The starting design is a 74-residue minibinder directed at serine acetyltransferase from Coriobacteriia.

Target sequence, which may represent a single domain: MRERYGLEIPCGAKIGPGFYLGHAFNITVNDAAVIGANCNLHKGVTIGQENRGGRKGVPVLGDCVWVGVNATIVGGITVGDDVLIAPGAYVNCNVPSHSIVLGNPCRIISRVNATDGYINRKVQLV

Starting binder sequence: SVKFKDLSAFLQENLRKIYNRAAAELAARGEKPDFEISENMSAEELFNKLVQIAPDPPVMDMIIATYQQYLKEQ

Here is the predicted structure of the unmutated complex.
């Protein structure tokens, strides 16, 4: 099944409730990744390890992170809550909550309710 | 930094189209943008401001697509 669909999400990854895979094709998530509640990943997304330098490690994603087609998130960085990562973005730096992230190299733009309208059905956390 | 007036005609047209569409959606709510496009405004400042006023995903998608084209032209 994984070879046919190109989906690699290891059992070691810690993923919160409400996780959604939009057209689960060619998605790779490192086994040490941490992903919060109500995150959406789309086809071609990589959440990967960086082996060297000041950003050595694996990404930690907060809640309500929408990750667009073919985006890459790498290294020991933190992505906050309510973050829209645009298709094709290359993310190798910390991203504050309430952000739009776009481009390669990526640019971070502050926006409250960044994922509103993109993440529509959420699991409520009490 | 790159000024609006120095962007390609294609980018200038798309950015004005995005601004006008966002303004129309805001006007339907009795609102208007807190800025206007000016020739000497930096492109990066304009993208920041458009992202902040985008009223819905269709407008945001236009901004994102236009930014990708902007990067290709740099």
């Amino acid at each position: 099944m994984r070879e046919r669909y190109g989906l690699e999400i290891p059992c070691g990854a810690k993923i919160g409730p409400g996780f959604y895979l939009g057209h689960a094709f060619n998605i790779t998530v490192n086994d040490a990744a941490v992903i919060g509640a109500n995150c959406n990943l789309h086809k071609g997304v990589t959440i990967g390890q960086e082996n060297r330098g000041g950003r050595k490690g694996v990404p930690v994603l907060g809640d309500c992170v929408w990750v667009g087609v073919n985006a890459t998130i790498v290294g020991g960085i933190t992505v906050g809550d309510d973050v829209l990562i645009a298709p094709g973005a290359y993310v190798n730096c910390n991203v504050p909550s309430h952000s739009i992230v776009l481009g390669n190299p990526c640019r971070i733009i502050s926006r409250v309710n960044a994922t509103d309208g993109y993440i529509n059905r959420k699991v409520q956390l009490v | 930094s790159v000024k609006f007036k120095d962007l390609s005609a294609f980018l200038q047209e798309n950015l004005r189209k995005i601004y006008n569409r966002a303004a129309a959606e805001l006007a339907a709510r009795g609102e208007k943008p807190d800025f206007e496009i000016s020739e000497n405004m930096s492109a990066e400042e304009l993208f920041n401001k458009l992202v902040q006023i985008a009223p819905d995903p269709p407008v945001m998608d236009m901004i994102i697509a236009t930014y990708q084209q902007y990067l290709k032209e740099q």

All structures and effects on binding are computational predictions, and none has been measured.

The binder rests its second and third helices against a surface of strands and loops. On helix 2, Glu44 forms a salt bridge with target Arg107, Asn48 contacts target Arg107 and Ile109, and Val51 lies against target Ile100 and Ile109. Val51 and the loop residue Ala54 both make backbone hydrogen bonds with target Arg111. On helix 3, Pro57, Met60 and Asp61 gather around target Tyr118. Farther along, Ile64 meets target Ala86, Tyr67 rests on target Leu102 and Arg107, and Gln68 hydrogen bonds to the backbone of target Pro87.

Each trial makes one mutation in the best binder so far, called the parent.

## Trial 1: Position 47

The binder bearing tyrosine in place of Phe47 is predicted to hold the target about as well as the parent. This helix 2 phenylalanine only grazes target Ile109, and tyrosine adds an equally faint contact with target Arg107. Elsewhere, binder Asp61 settles against target Tyr118. The added hydroxyl finds no steady partner on the target, and Phe47 is kept.

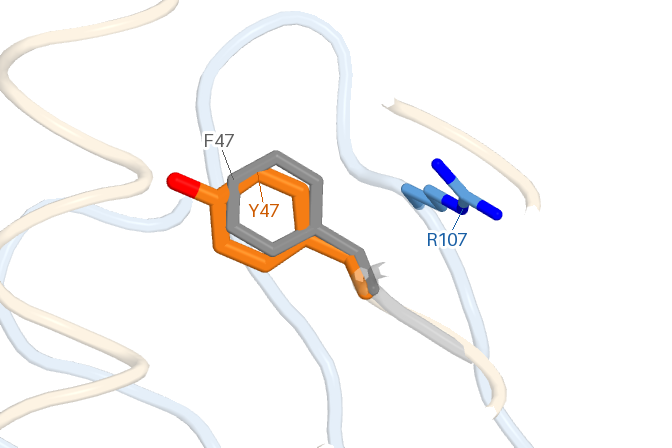
Tyrosine (orange) in place of Phe47 (gray), with target Arg107 (blue). The close-ups each come from a single predicted structure, whose polar contacts are dashed; the text follows the consensus of the predictions, so the two can differ.

## Trial 2: Position 51

With tyrosine in place of Val51, the binder is predicted to underperform the parent by a wide margin. Valine fits its small, branched side chain against target Ile100 and Ile109 while making a backbone hydrogen bond with Arg111. The variant cannot be placed reliably on the target, so crowding by the large ring is only a plausible explanation. Val51 stays.

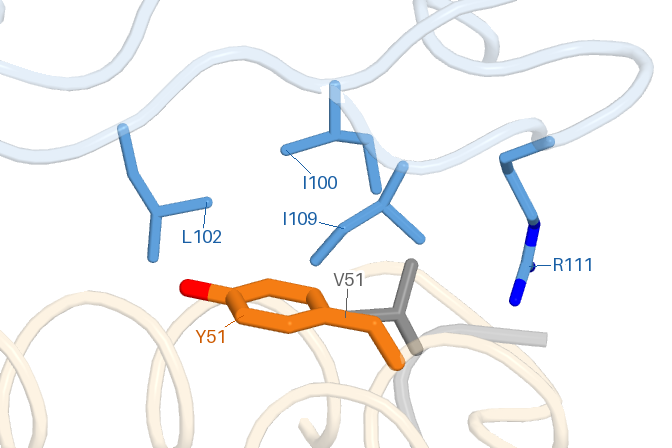
Tyrosine in place of Val51, with target Ile100, Leu102, Ile109 and Arg111.

## Trial 3: Position 54

With glutamine in place of Ala54, predicted binding suffers severely. Alanine sits in the loop between the contacting helices, where its backbone bonds with target Arg111. A longer side chain may disturb that close approach, although the variant yields no dependable bound structure to confirm it. The mutation is dropped.

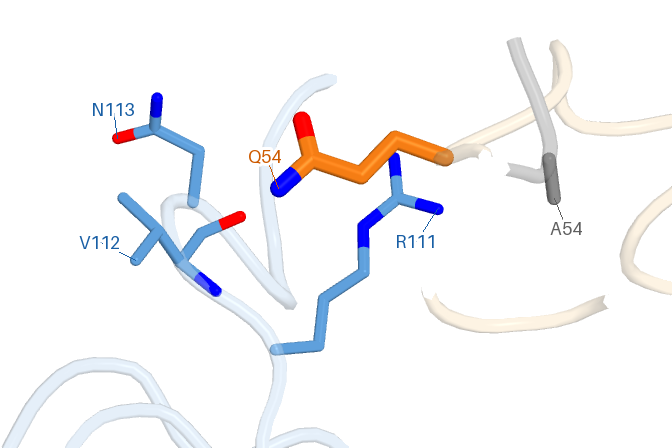
Glutamine in place of Ala54, overlaid on the parent's pose, with target Arg111, Val112 and Asn113.

## Trial 4: Position 57

Methionine in place of Pro57 gives a much weaker predicted binder than the parent. Early in helix 3, proline nestles against target Gly117 and Tyr118 and shares a backbone hydrogen bond with the latter. How the variant would sit is uncertain. Proline restricts its own backbone, and a flexible methionine may fail to preserve that local shape. Pro57 is retained.

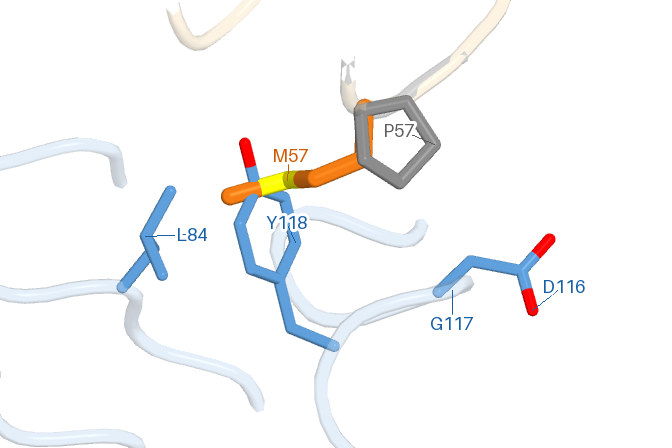
Methionine in place of Pro57, overlaid on the parent's pose, with target Leu84, Asp116, Gly117 and Tyr118.

## Trial 5: Position 54

Once tryptophan stands in place of Ala54, binding is expected to fall sharply relative to the parent. The loop's backbone bond with target Arg111 cannot be assessed, because no trustworthy arrangement emerges. Polar glutamine and aromatic tryptophan fare alike, which suggests that size matters more here than chemical class. Alanine remains.

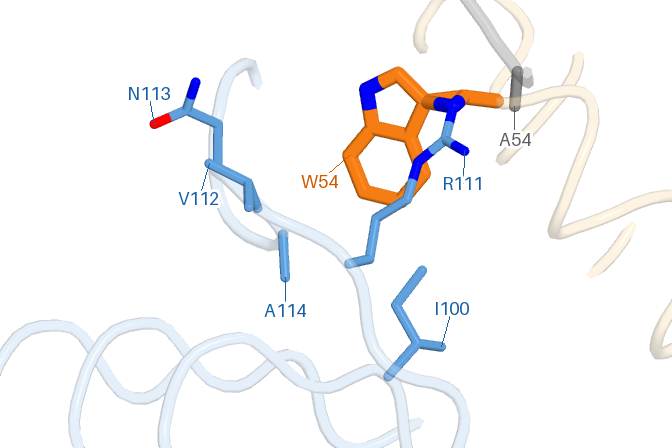
Tryptophan in place of Ala54, with target Ile100 and Arg111 through Ala114.

## Trial 6: Position 61

The binder bearing serine in place of Asp61 is predicted to hold the target far less well than the parent. Aspartate on helix 3 hydrogen bonds to target Tyr118, whereas serine scarcely reaches that residue. Serine can also form hydrogen bonds, but it probably lacks the length and the strong carboxylate acceptor that suit this site. Asp61 is kept.

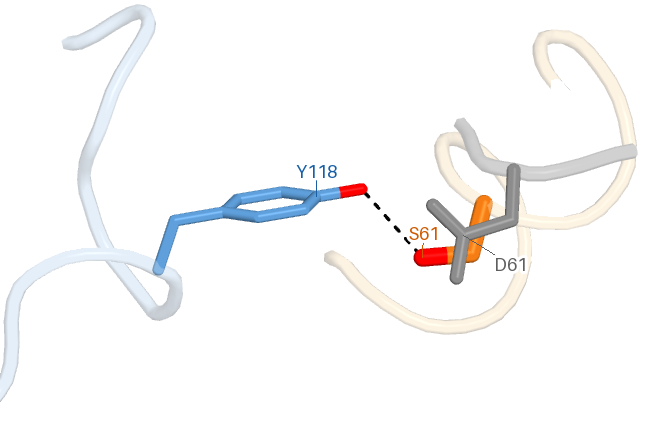
Serine in place of Asp61, with target Tyr118.

## Trial 7: Position 67

Assessed with arginine in place of Tyr67, the binder falls far below the parent in predicted binding. The tyrosine ring lies on target Leu102 and Arg107, while the variant has no well-defined placement. Arginine removes a flat packing surface and would bring a positive charge near target Arg107, and either change could contribute. The parent is unchanged.

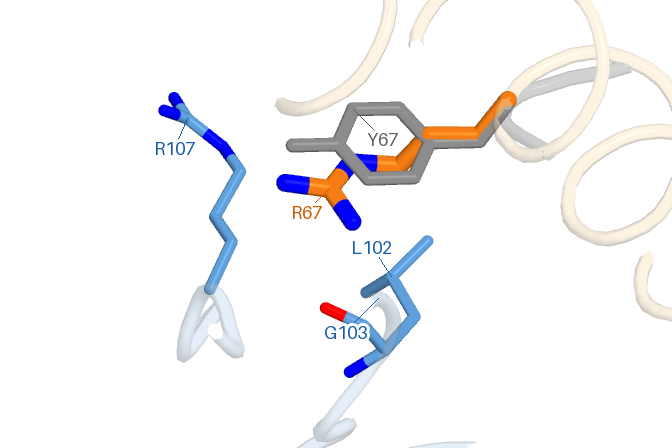
Arginine in place of Tyr67, overlaid on the parent's pose, with target Leu102, Gly103 and Arg107.

## Trial 8: Position 71

With glutamine in place of Leu71, predicted binding improves. Near the end of helix 3, leucine merely brushes target Gly103 and Asn104. Glutamine rests against Gly103 and hydrogen bonds to the backbone of Asn104 and Pro105 in the same target loop. The gain probably arises because an amide can pair with exposed backbone groups, which a hydrocarbon side chain cannot do. This variant becomes the parent.

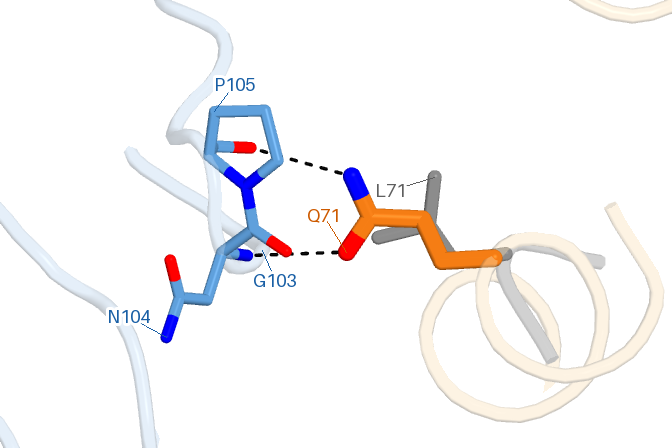
Glutamine in place of Leu71, with target Gly103, Asn104 and Pro105.

## Trial 9: Position 45

Glycine in place of Glu45 gives a binder comparable to the parent in predicted strength. Neither residue makes a lasting contact with the target from this helix 2 position, which fits the neutral result. Glycine generally destabilizes helices, but no cost is evident at this interface. Glu45 is retained.

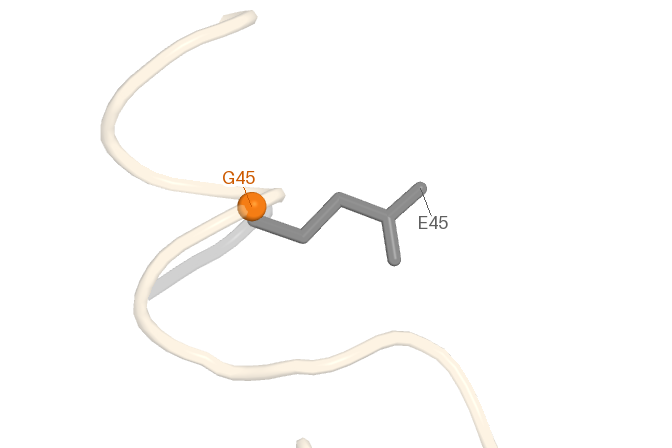
Glycine in place of Glu45, with no target residue near enough to be shown.

## Trial 10: Position 48

Once glutamate stands in place of Asn48, binding is expected to increase. In the current parent, asparagine makes only glancing contact with target Arg107 and Ile109. Glutamate forms a salt bridge with the arginine and lies against the isoleucine, so its charge and extra methylene both appear useful. Binder Gln52 loses a hydrogen bond to the backbone of target Ser110, apparently an affordable exchange. Glu48 is carried forward alongside Gln71.

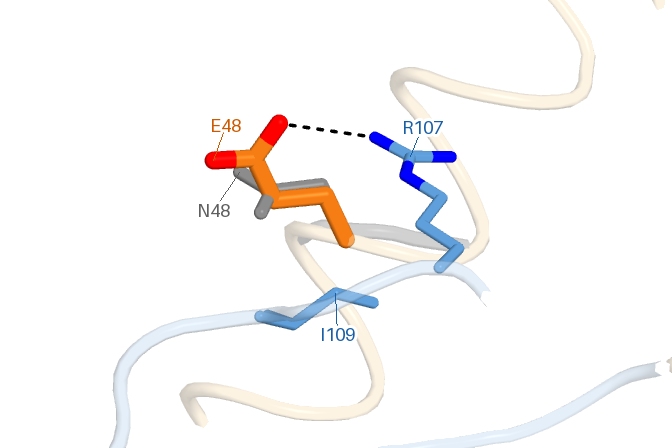
Glutamate in place of Asn48, with target Arg107 and Ile109.

## Trial 11: Position 52

The binder bearing asparagine in place of Gln52 is predicted to attach about as well as the parent. Both amides skim target Ile109, Ser110 and Arg111 from helix 2. Glutamine has no firm interaction in this parent, so shortening it presumably gives up little. Gln52 stays.

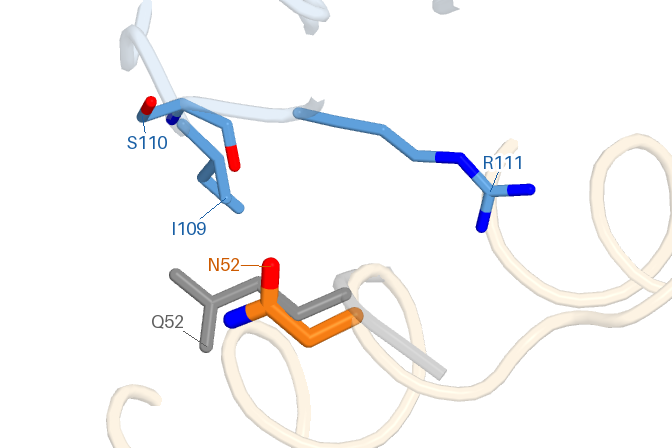
Asparagine in place of Gln52, with target Ile109, Ser110 and Arg111.

## Trial 12: Position 44

With alanine in place of Glu44, the binder is predicted to perform like the parent. The salt bridge and packing with target Arg107 disappear, while the backbone hydrogen bond persists. Binder Glu48 pairs with the same arginine in the parent and may make a second acid dispensable. The mutation offers no clear advantage and is not adopted.

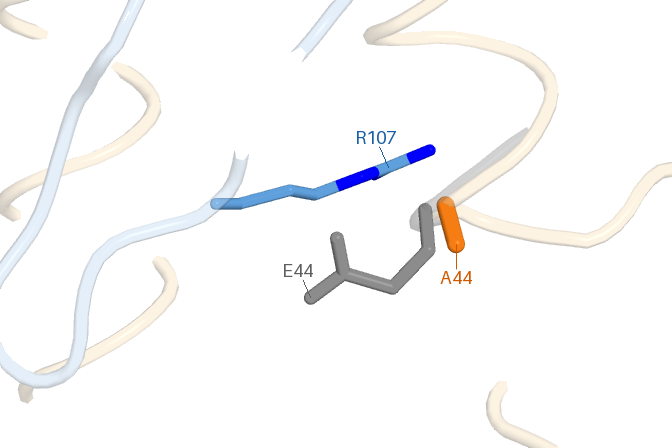
Alanine in place of Glu44, with target Arg107.

## Trial 13: Position 54

With aspartate in place of Ala54, predicted binding suffers greatly. Aspartate presses against target Arg111 and forms a salt bridge with it, but the backbone hydrogen bond at this position is gone. So are those from binder Val51 to target Arg111 and from binder Pro57 to target Tyr118. Taken with the glutamine and tryptophan results, this suggests that larger side chains push the loop out of place, at a cost that a favorable charge pair cannot repay. Ala54 is kept.

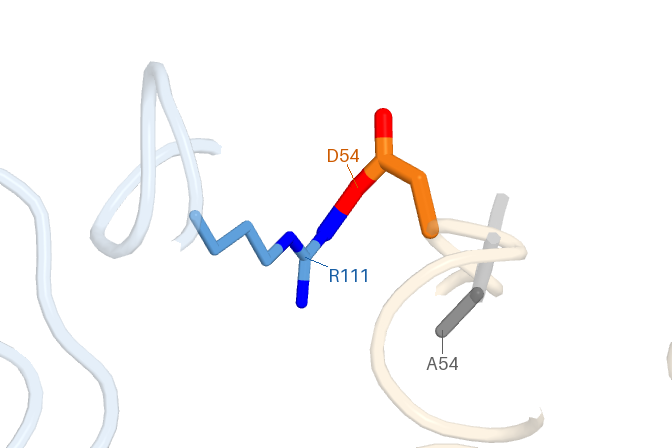
Aspartate in place of Ala54, with target Arg111.

## Trial 14: Position 64

Phenylalanine in place of Ile64 gives a stronger predicted binder than the parent. From the middle of helix 3, isoleucine rests only on target Ala86. The aromatic ring spreads across target Leu84, Ala86, Pro87, Ile100 and Leu102, and binder Gln52 also comes to lie against target Ile109. Fuller burial of this hydrophobic patch is the likely source of the gain. Phe64 joins Glu48 and Gln71 in the parent.

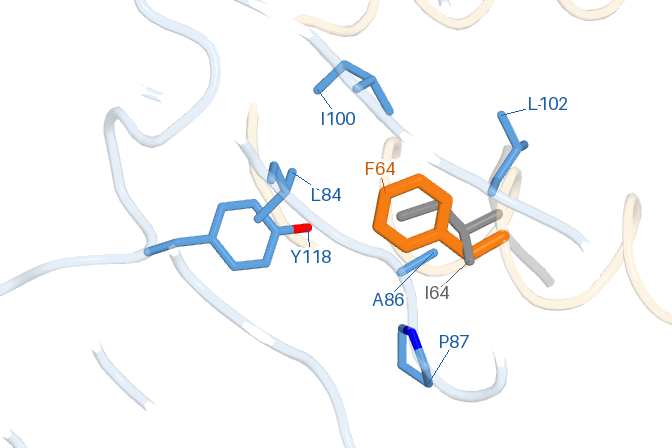
Phenylalanine in place of Ile64, with target Leu84, Ala86, Pro87, Ile100, Leu102 and Tyr118.

## Trial 15: Position 64

Once arginine stands in place of Phe64, binding is expected to drop steeply. Arginine still contacts target Ala86, Pro87 and Leu102 but gives up Leu84 and Ile100. Binder Gln52 and Met60 lose their packing against target Ile109 and Arg111, respectively, and binder Gln68 loses its bond to the backbone of target Pro87. A charged group is costly to bury on a nonpolar surface and seems to unsettle the neighboring contacts too. Phe64 remains.

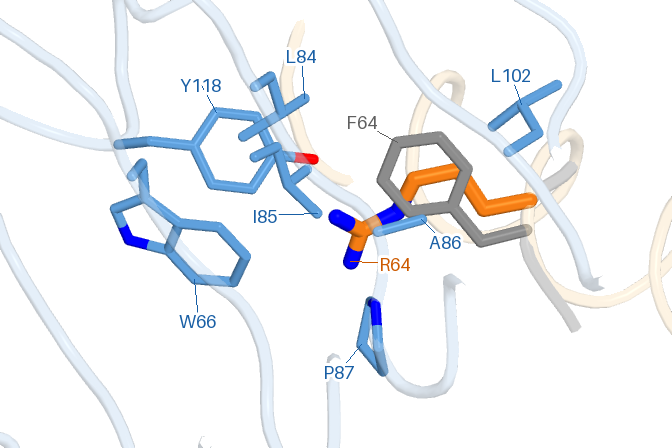
Arginine in place of Phe64, with target residues including Leu84, Ala86, Pro87, Leu102 and Tyr118.

## Trial 16: Position 48

The binder bearing aspartate in place of Glu48 is predicted to grip the target about as well as the parent. The shorter acid preserves both the salt bridge with target Arg107 and the packing against Ile109. Binder Tyr67 gains contact with that arginine as binder Glu44 loses its backbone bond to it. Negative charge appears to matter more than exact length here. The parent keeps Glu48.

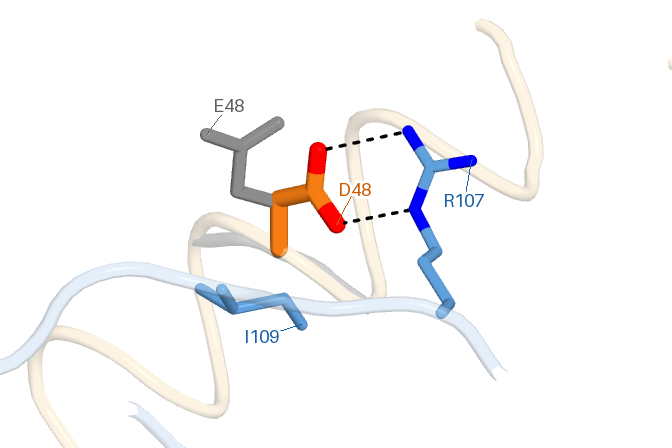
Aspartate in place of Glu48, with target Arg107 and Ile109.

## Trial 17: Position 67

Assessed with phenylalanine in place of Tyr67, the binder roughly matches the parent in predicted binding. Tyrosine in this parent covers target Leu102 and Gly103. Phenylalanine does the same and also reaches target Arg107, although that arginine loses its backbone bond with binder Glu44 and its salt bridge with binder Glu48. Given the earlier result with arginine at this position, the ring seems important and the hydroxyl optional. Tyr67 is retained.

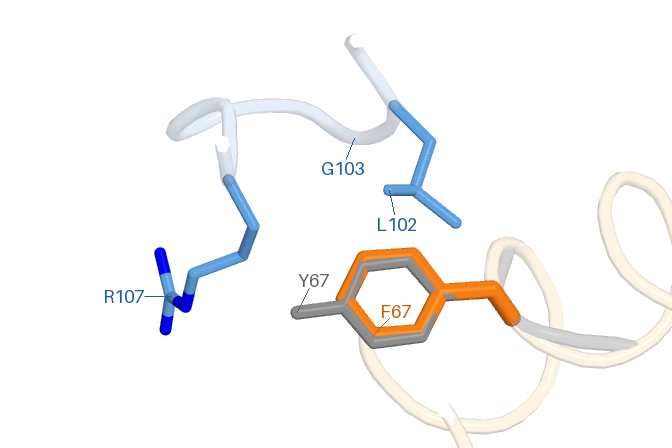
Phenylalanine in place of Tyr67, with target Leu102, Gly103 and Arg107.

## Trial 18: Position 64

With serine in place of Phe64, predicted binding suffers heavily. Serine touches target Pro87 and hydrogen bonds to its backbone but leaves the rest of the hydrophobic patch. New hydrogen bonds involving backbone atoms link binder Gln52 to target Ser110 and Arg111, and binder Ala54 to target Tyr118. Meanwhile, binder Gln52 no longer rests on target Ile109, and binder Pro57 loses its packing on target Gly117 and its backbone bond to Tyr118. The added polar contacts apparently cannot replace the ring's broad nonpolar coverage, and Phe64 stays.

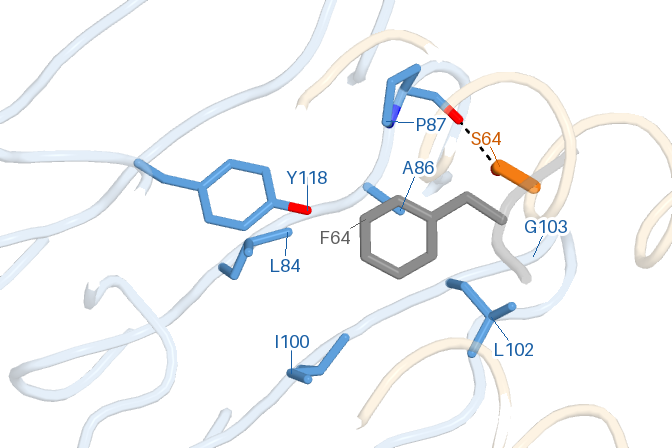
Serine in place of Phe64, with target residues including Leu84, Ala86, Pro87, Ile100 and Leu102.

## The final design and what the target favors

The best design in the series carries glutamate in place of Asn48, phenylalanine in place of Ile64 and glutamine in place of Leu71. It is predicted to bind far better than the starting design, and its interface is modelled with confidence.

Final binder sequence: SVKFKDLSAFLQENLRKIYNRAAAELAARGEKPDFEISENMSAEELFEKLVQIAPDPPVMDMIFATYQQYQKEQ

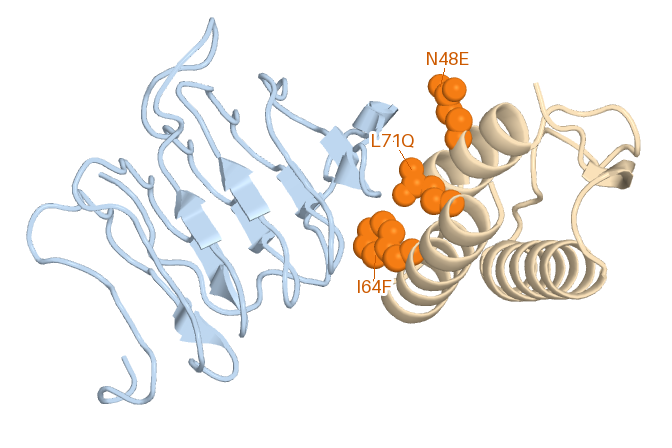
The final complex, with the target in pale blue, the binder in pale orange and the side chains that differ from the start as orange spheres.

The predictions favor a nonpolar center to the interface. It consists of a large aromatic residue at binder position 64 over target Leu84, Ala86, Pro87, Ile100 and Leu102, tyrosine or phenylalanine at position 67, and a compact valine at position 51. Binder Met60 also packs here, though its role is untested.

Around that center, they favor polar groups that reach a specific partner: either acid at binder position 48 for target Arg107, aspartate at 61 for target Tyr118, and glutamine at 71 for the backbone of target Asn104 and Pro105. Binder Gln68, also untested, makes a similar bond to target Pro87. A small alanine at binder position 54 and a rigid proline at 57 appear to support the backbone bonds with target Arg111 and Tyr118. Binder positions 44, 45, 47 and 52 each tolerate the one substitution tried.

The predictions disfavor added bulk at binder positions 51 and 54, methionine at 57, arginine at 64 or 67, and shortening to serine at 61 or 64. They also weigh against gaining a salt bridge or hydrogen bond at the expense of the loop's fit or the central hydrophobic packing.